Variants of an antibody Fv designed against a general secretion pathway domain protein

The starting design was an antibody Fv that found no reliable modelled position on its target, a general secretion pathway domain protein from Bacillota. All structures and binding outcomes described here were computed, not measured.

Target sequence: MGPLIKEEVGQYIEQRMKQAGAKMPIFTPAALEAIALQSQGLPRVINTLATTCLLYGCQLKKEQIDEEIVRMAVEEMGH

Starting design: VH: QVQLVQSGAEVKKPGASVKVSCKASGYSNYIYLYNWMRQAPGQGLEWMGWIYNFGGYTKYADKFQGRVTFTLDTSISTAYMELSRLRSDDTAVYYCARTALFDPEDEYWGQGTLVTVSS VL: DVVMTQSPLSLPVTLGQPASISCRSSQSLLLSDGDNMLHWYLQKPGQSPQLLIYKASNRFSGVPDRFSGSGSGTDFTLKISRVEAEDVGVYYCMQSLKIPLTFGQGTKLEIK

Predicted starting complex, target first:
């Protein structure tokens, strides 16, 4: 599968969250944009980054994933 | 109401391994994080690591890296912790705790499992 | 690792009187959105730990309003406005900002 464009990344993530039981948007628009930028639209990177964000959200007891959590997830993956 | 039930107490010799189970009541497709902690007799709580029920992603505290393994059997809502090459200072009560991504108020702890390591 | 330091470690209290427990972290636990990744747990005798306060000041569901948390950054306080017999146990602070997750040493509250 080739790279997704920015709009497609957000839609992809939101659909996956609904399938996992989310009843409201989990990622803020800024978080979705940050994931799109950092992943360069590559599906494997999108999935790993989004999963790491969800982990931090749970660890930090957040109800939403914001851009700060995306930055933390990027640092975790690149260390 | 969710309940986490852990396996029973274990007595092991140094060098052996132990596997503790943690079964969550109720069926759910939610994303959960399972934390493992331990508490030596008369001592405080120590975090060992966590496992994520979405993709099986794990993180181990450095102290336990190489000796501990977390696994999940999602078909029976059960998390497992296996600790190898046991030594006497591994004697502790081992706890699992589950937290939900979508609800910060969704946190439950197991009753604890005493593991005694004696020669 | 983030070091969590509690004081006092032993807290005898007269029934009906207030109690206060301090927790200090070696690093700031404050995020840019104003949340502090500091949580308080009570372990009653013979029981597993139970969450009392999350993110410094939010009472967990079912926790009586005589419990309150305050503080930010590196210094945090748990207060019990009027201690009851059921409050006996060991209180732990815990930080969840950095891995490994770390707990304070615990404060044993007893009725004197």
């Amino acid at each position: 599968m080739g790279p997704l464009i920015k709009e497609e990344v957000g839609q992809y993530i939101e659909q996956r969250m609904k399938q996992a039981g989310a009843k409201m948007p989990i990622f803020t628009p800024a978080a979705l944009e940050a994931i799109a930028l950092q992943s360069q639209g590559l599906p494997r990177v999108i999935n790993t980054l989004a999963t790491t964000c969800l982990l931090y959200g749970c660890q930090l007891k957040k109800e939403q994933i914001d851009e700060e959590i995306v930055r933390m997830a990027v640092e975790e993956m690149g260390h | 109401q969710v309940q986490l039930v852990q396996s029973g107490a274990e007595v092991k010799k140094p060098g052996a391994s132990v596997k503790v189970s943690c079964k969550a009541s109720g069926y759910s497709n939610y994303i959960y994080l399972y934390n493992w902690m331990r508490q030596a007799p008369g001592q405080g709580l120590e975090w060992m690591g966590w496992i994520y029920n979405f993709g099986g992603y794990t993180k181990y505290a450095d102290k336990f890296q190489g000796r501990v393994t977390f696994t999940l059997d999602t078909s029976i809502s059960t998390a497992y912790m296996e600790l190898s090459r046991l030594r006497s200072d591994d004697t502790a009560v081992y706890y699992c705790a589950r937290t939900a991504l979508f609800d910060p108020e969704d946190e439950y702890w197991g009753q604890g499992t005493l593991v005694t390591v004696s020669s | 690792d983030v070091v969590m330091t509690q004081s006092p470690l032993s807290l005898p209290v007269t029934l009906g009187q207030p109690a206060s427990i301090s927790c200090r972290s070696s690093q700031s636990l404050l995020l840019s959105d104003g949340d502090n990744m500091l949580h308080w747990y009570l372990q009653k005798p013979g029981q597993s730990p139970q969450l009392l306060i999350y993110k410094a000041s939010n009472r967990f569901s079912g926790v009586p309003d005589r419990f309150s948390g305050s503080g930010s950054g590196t210094d945090f306080t748990l207060k019990i406005s009027r201690v009851e017999a059921e409050d006996v146990g060991v209180y732990y602070c815990m930080q969840s900002l950095k891995i490994p997750l770390t707990f304070g040493q615990g404060t044993k509250l007893e009725i004197k």

Residues were numbered sequentially along each chain, not by an antibody scheme. Each step was built on and compared with the incumbent, the best design up to that point.

In step 1, once light p.Leu31Arg/p.Ile99Thr was made, the incumbent remained the better predicted binder. Aliphatic side chains in CDR-L1 and CDR-L3 gave way to a charged and a polar one. Neither design could be placed with confidence, so contacts offered no explanation.

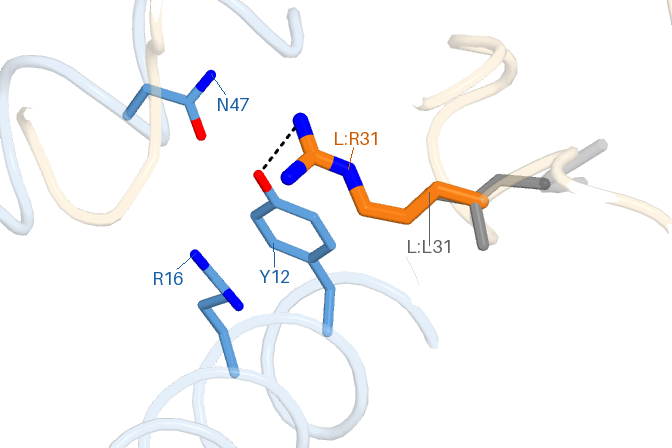
Light p.Leu31Arg with the old binder laid onto the new pose, showing the old side chain in gray, the new in orange, and target Tyr12, Arg16 and Asn47 in blue. The close-ups each come from a single predicted structure, whose polar contacts are dashed; the text goes by what most predictions agree on, which may be fewer bonds.

Under light p.Leu97Tyr, step 2, the modelled interaction was disfavoured. This put a larger, aromatic side chain into CDR-L3, but the pose stayed too uncertain to show why it fared worse.

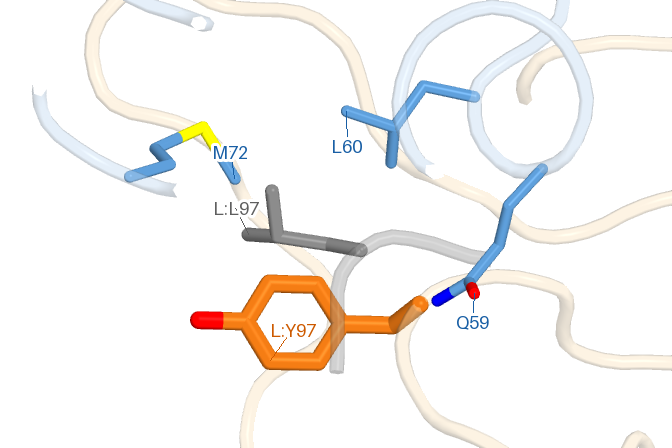
Light p.Leu97Tyr with target Gln59, Leu60 and Met72.

The binder carrying light p.Ser32Arg/p.Leu97Phe, step 3, was predicted to underperform the incumbent. Its placement was again unresolved. Both aromatic replacements at light 97 thus accompanied a loss, although here the new positive charge in CDR-L1 could equally have been responsible.

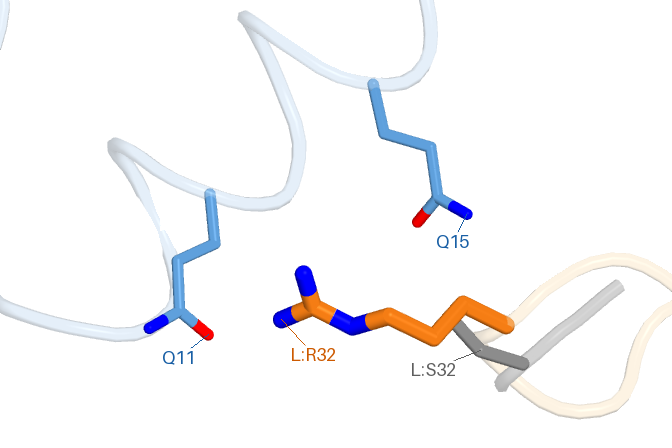
Light p.Ser32Arg, with the old binder laid onto the new pose, beside target Gln11 and Gln15.

Step 4, heavy p.Tyr30Ser/p.Ala100Trp, seemed not to matter for predicted binding. Where the incumbent had no definable contacts, the serine in CDR-H1 hydrogen-bonded to the backbone of target Ala20, while the bulky tryptophan in CDR-H3 only grazed target Cys58. Neither change was kept.

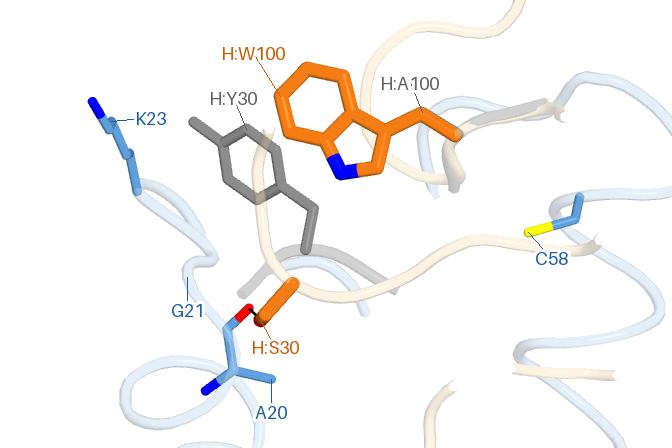
Heavy p.Tyr30Ser/p.Ala100Trp with target Ala20, Gly21, Lys23 and Cys58.

When heavy p.Phe54Tyr/p.Thr99Phe was made in step 5, the incumbent was roughly matched as a predicted binder. The tyrosine in CDR-H2 rested on target Ala20, and the phenylalanine in CDR-H3 made only marginal contact with target Cys58 and Lys61. The starting design stayed the incumbent.

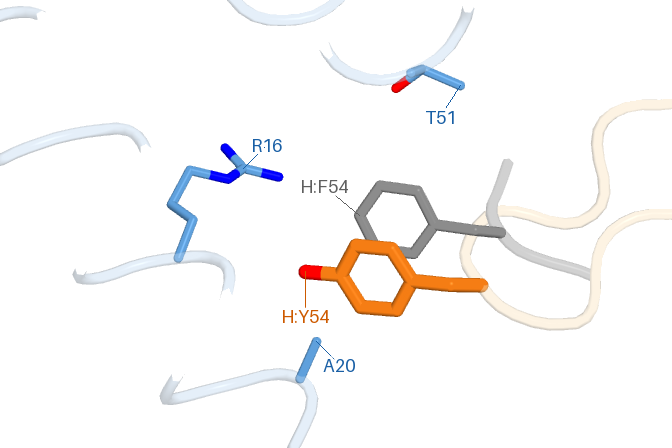
Heavy p.Phe54Tyr with target Arg16, Ala20 and Thr51.

Under heavy p.Lys59Arg/p.Phe102Ser, step 6, the modelled interaction was strongly favoured, and both changes were carried forward. In place of an uncertain pose, heavy Arg59 in CDR-H2 formed a salt bridge with target Glu76, and heavy Ser102 in CDR-H3 lay against target Glu63 and hydrogen-bonded to its backbone. Arginine's guanidinium group pairs well with a carboxylate, and a small hydroxyl side chain plausibly suited the charged target loop better than a phenyl ring. Neither change was tested alone, so the credit could not be divided.

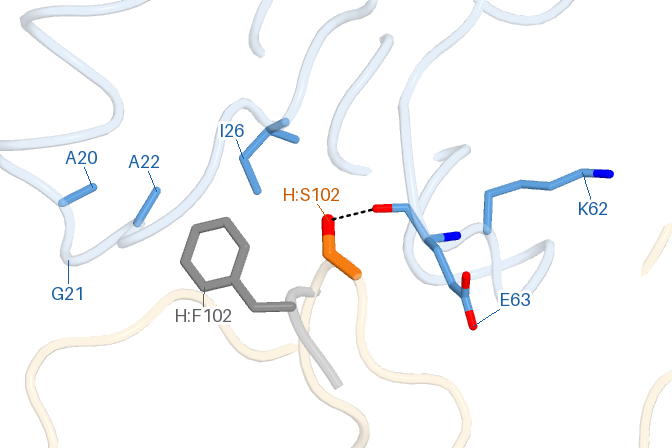
Heavy p.Phe102Ser with target Ala20, Gly21, Ala22, Ile26, Lys62 and Glu63.

The binder carrying heavy p.Tyr52Trp/light p.Ser32Asn, step 7, approximately equalled the incumbent in predicted binding. The tryptophan in CDR-H2 covered the same helical patch as the tyrosine, target Thr51, Leu54 and Leu55. The asparagine kept a backbone hydrogen bond to target Glu68 but traded the serine's side-chain bond for packing, and light Ile99 gained contact with target Gln59. The pair was not retained.

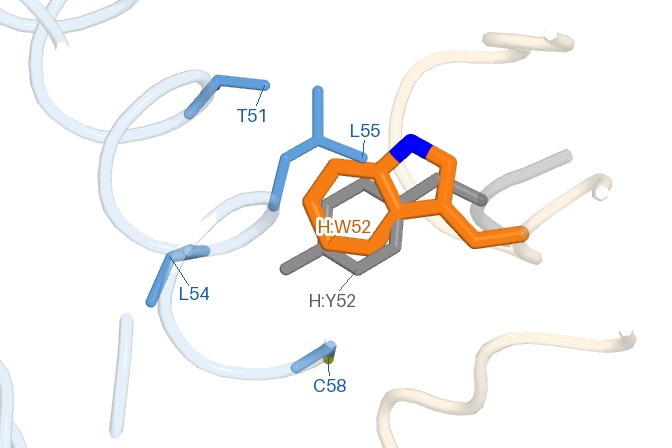
Heavy p.Tyr52Trp with target Thr51, Leu54, Leu55 and Cys58.

Step 8, heavy p.Tyr52Phe, helped predicted binding and was carried forward. The ring still lay on target Thr51, Leu54 and Leu55 and now also reached target Cys58. Heavy Leu33 and Leu101 gained packing on target Gln59 and Gly57, respectively, while target Gln59 lost packing from light Ser96 and a hydrogen bond from the backbone of light Leu97. This largely apolar patch may have preferred a compact ring without the polar group of tyrosine or tryptophan.

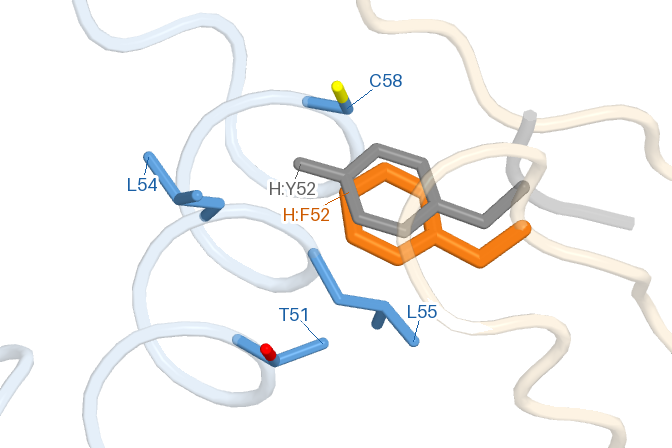
Heavy p.Tyr52Phe with target Thr51, Leu54, Leu55 and Cys58.

With heavy p.Tyr57Phe made in step 9, the incumbent was about matched in computed binding and stayed in place. The CDR-H2 tyrosine had touched target Leu55, and phenylalanine added target Thr51 and Thr52. The wider contact brought no evident benefit, and the hydroxyl appeared dispensable.

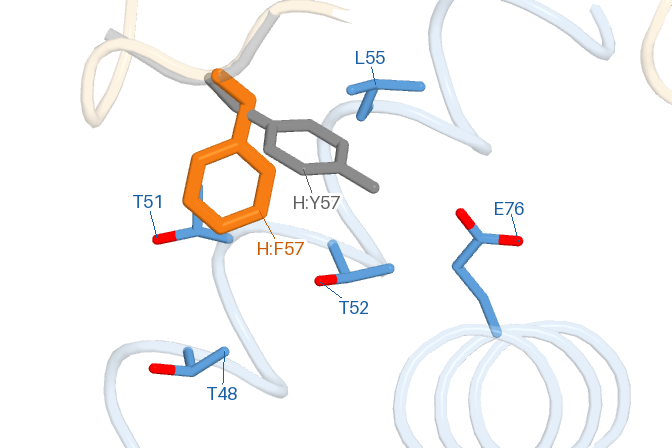
Heavy p.Tyr57Phe with target Thr48, Thr51, Thr52, Leu55 and Glu76.

Under heavy p.Phe54Gln/light p.Ser96Phe, step 10, the predicted interaction was disfavoured. Heavy Phe54 had packed against target Arg16, Thr51 and Leu54, whereas glutamine merely brushed the threonine. In CDR-L3, light Ser96 had hydrogen-bonded to target Gln59 through both backbone and side chain, and phenylalanine replaced this with packing on target Gln59 and Leu60. Either the lost aromatic cover or the lost hydrogen bonds could have explained the decline, which new contacts from heavy Thr99 to target Cys58 and Lys61 did not offset.

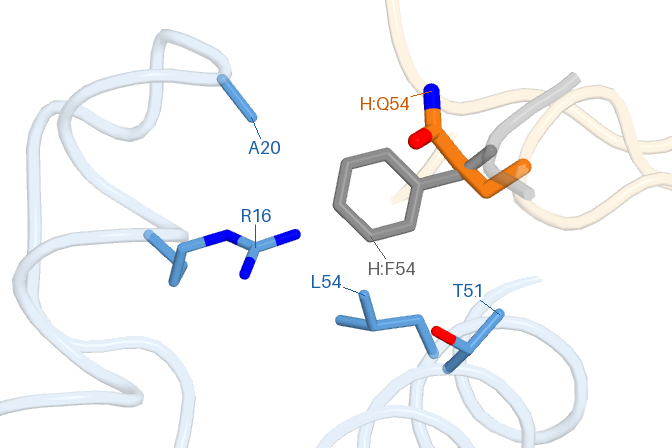
Heavy p.Phe54Gln with target Arg16, Ala20, Thr51 and Leu54.

The binder carrying heavy p.Thr99Val, step 11, was predicted to perform much like the incumbent and was set aside. Threonine had skimmed target Cys58 and Lys61, and the similarly shaped but apolar valine settled against the cysteine. Heavy Tyr30 gained packing on target Ala22 while heavy Ser102 lost its packing on target Glu63, perhaps an even exchange.

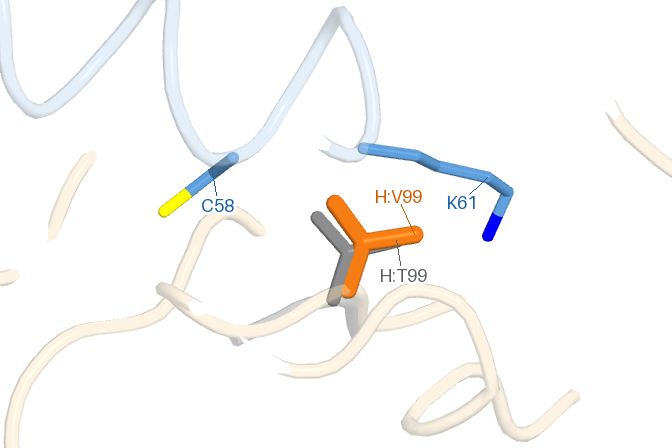
Heavy p.Thr99Val with target Cys58 and Lys61.

Step 12, heavy p.Trp50Val, seemed to make little difference to modelled binding and was not kept. The CDR-H2 tryptophan had lain against target Leu55 and Gln59, while valine scarcely reached the leucine. Heavy Leu33 and Leu101 lost packing on target Gln59 and Leu54, respectively, but heavy Tyr30 and Ile31 gained it on target Ala22 and Leu54, which may have compensated.

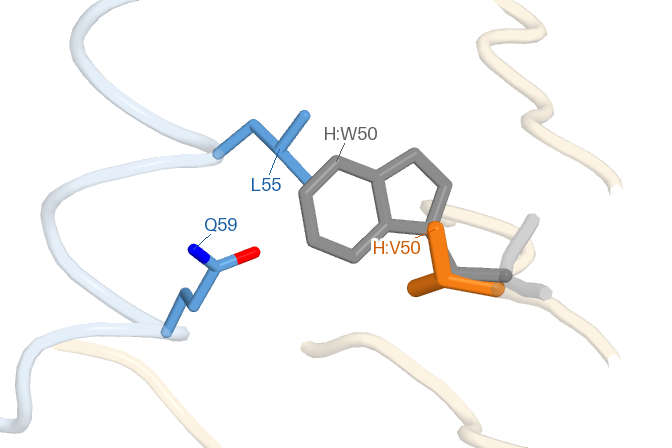
Heavy p.Trp50Val with target Leu55 and Gln59.

After heavy p.Glu107Asn was made in step 13, the incumbent was still the better predicted binder. The CDR-H3 glutamate had formed a salt bridge with target Lys61, which the shorter, neutral asparagine hardly touched. The backbone of heavy Pro104 also lost its hydrogen bond to that lysine. The charge pairing probably mattered more than the packing gained by heavy Tyr30 and Thr99.

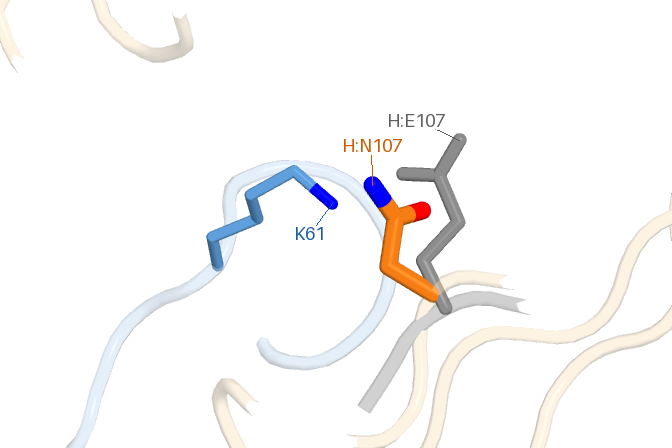
Heavy p.Glu107Asn with target Lys61.

Under heavy p.Thr99Pro, step 14, the computed interaction was disfavoured. Both residues made only glancing contact with target Cys58 and Lys61, so contacts did not explain the result. Because valine was tolerated here, as was phenylalanine in an earlier pair, proline's restricted backbone and missing amide hydrogen may have disturbed the base of CDR-H3.

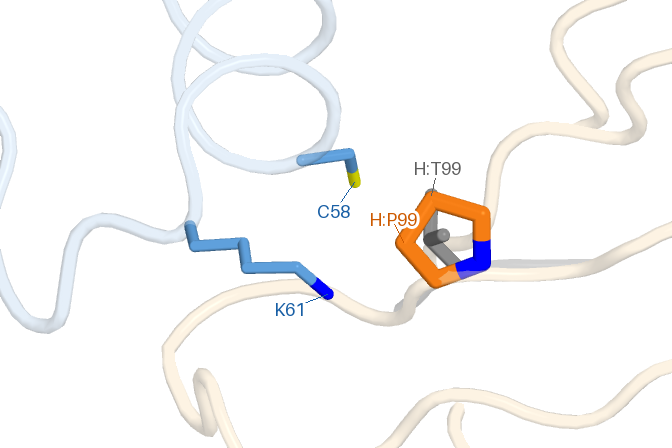
Heavy p.Thr99Pro with target Cys58 and Lys61.

The binder carrying heavy p.Pro104Glu, step 15, fell short of the incumbent in predicted binding. Proline had rested on target Lys61 and Glu63, with a backbone hydrogen bond to the lysine, whereas glutamate made no lasting contact. Heavy Leu101 lost target Leu54 and Cys58, and heavy Ser102 lost its bond to the backbone of target Glu63, although heavy Ile31, Thr99 and Glu105 gained packing. Proline probably held CDR-H3 in shape here, and an added negative charge near target Glu63 may also have been unwelcome.

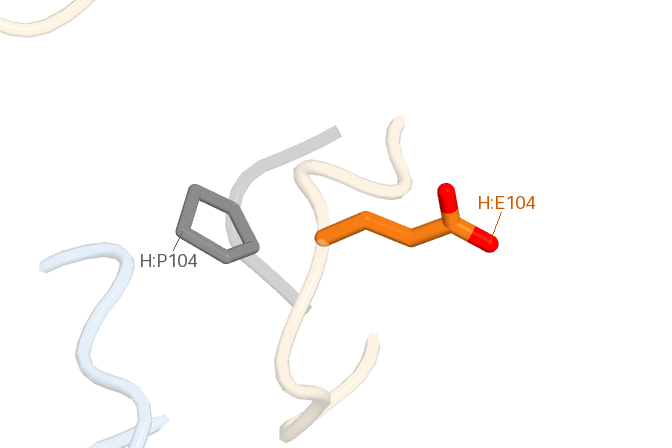
Heavy p.Pro104Glu, with the old binder laid onto the new pose and no target residue near enough to be drawn.

Step 16, light p.Met37Ile, helped predicted binding and was kept. Both side chains packed from CDR-L1 onto target Leu60, but with isoleucine, light Ser96 and Leu97 gained packing on target Gln59 and Leu60, respectively. Heavy Leu101 lost target Gly57, and heavy Pro104 lost its hydrogen bond to target Lys61. The stiffer, branched side chain may have seated CDR-L3 more closely against the target helix.

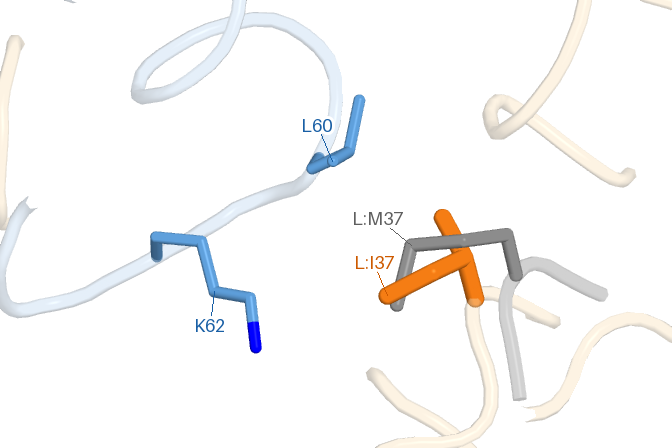
Light p.Met37Ile with target Leu60 and Lys62.

The best design overall combined heavy p.Tyr52Phe/p.Lys59Arg/p.Phe102Ser with light p.Met37Ile. It had a confidently modelled interface and ranked far above the start in predicted binding.

Final design: VH: QVQLVQSGAEVKKPGASVKVSCKASGYSNYIYLYNWMRQAPGQGLEWMGWIFNFGGYTRYADKFQGRVTFTLDTSISTAYMELSRLRSDDTAVYYCARTALSDPEDEYWGQGTLVTVSS VL: DVVMTQSPLSLPVTLGQPASISCRSSQSLLLSDGDNILHWYLQKPGQSPQLLIYKASNRFSGVPDRFSGSGSGTDFTLKISRVEAEDVGVYYCMQSLKIPLTFGQGTKLEIK

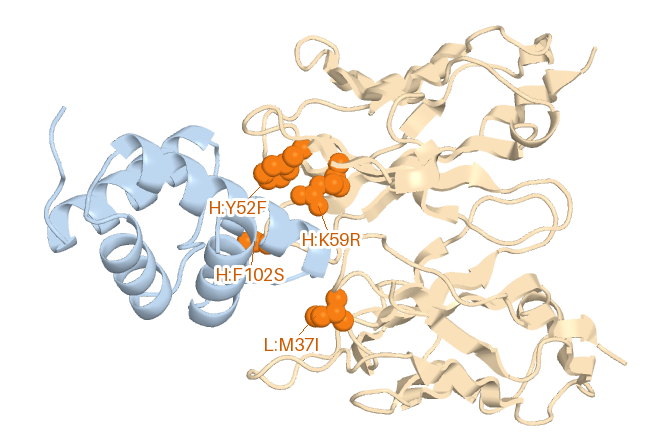
The final complex, with the target in pale blue, the binder in pale orange and the side chains that differ from the start as orange spheres.

Overall, the predictions favoured apolar cover for the helical face formed by target Thr51, Leu54, Leu55 and Cys58. Phenylalanine was the best residue tried at heavy 52, flanked by heavy Leu33, Phe54 and Leu101. Further along that helix, they favoured a branched aliphatic residue at light 37, which joined light Leu97 on target Leu60, while the small, polar light Ser96 hydrogen-bonded to target Gln59. Around this core they favoured complementary polar groups: glutamate at heavy 107 for target Lys61 and, tested only together, arginine at heavy 59 for target Glu76 and serine at heavy 102 for the backbone of target Glu63.

Heavy 50 and 57 tolerated the replacements tried. The predictions argued against removing the charge at heavy 107, replacing heavy Pro104 with glutamate or introducing proline at heavy 99. Less firmly, because the evidence came from paired changes or uncertain poses, they also disfavoured glutamine at heavy 54, aromatic rings at light 96 or 97, threonine at light 99 and arginine at light 31 or 32.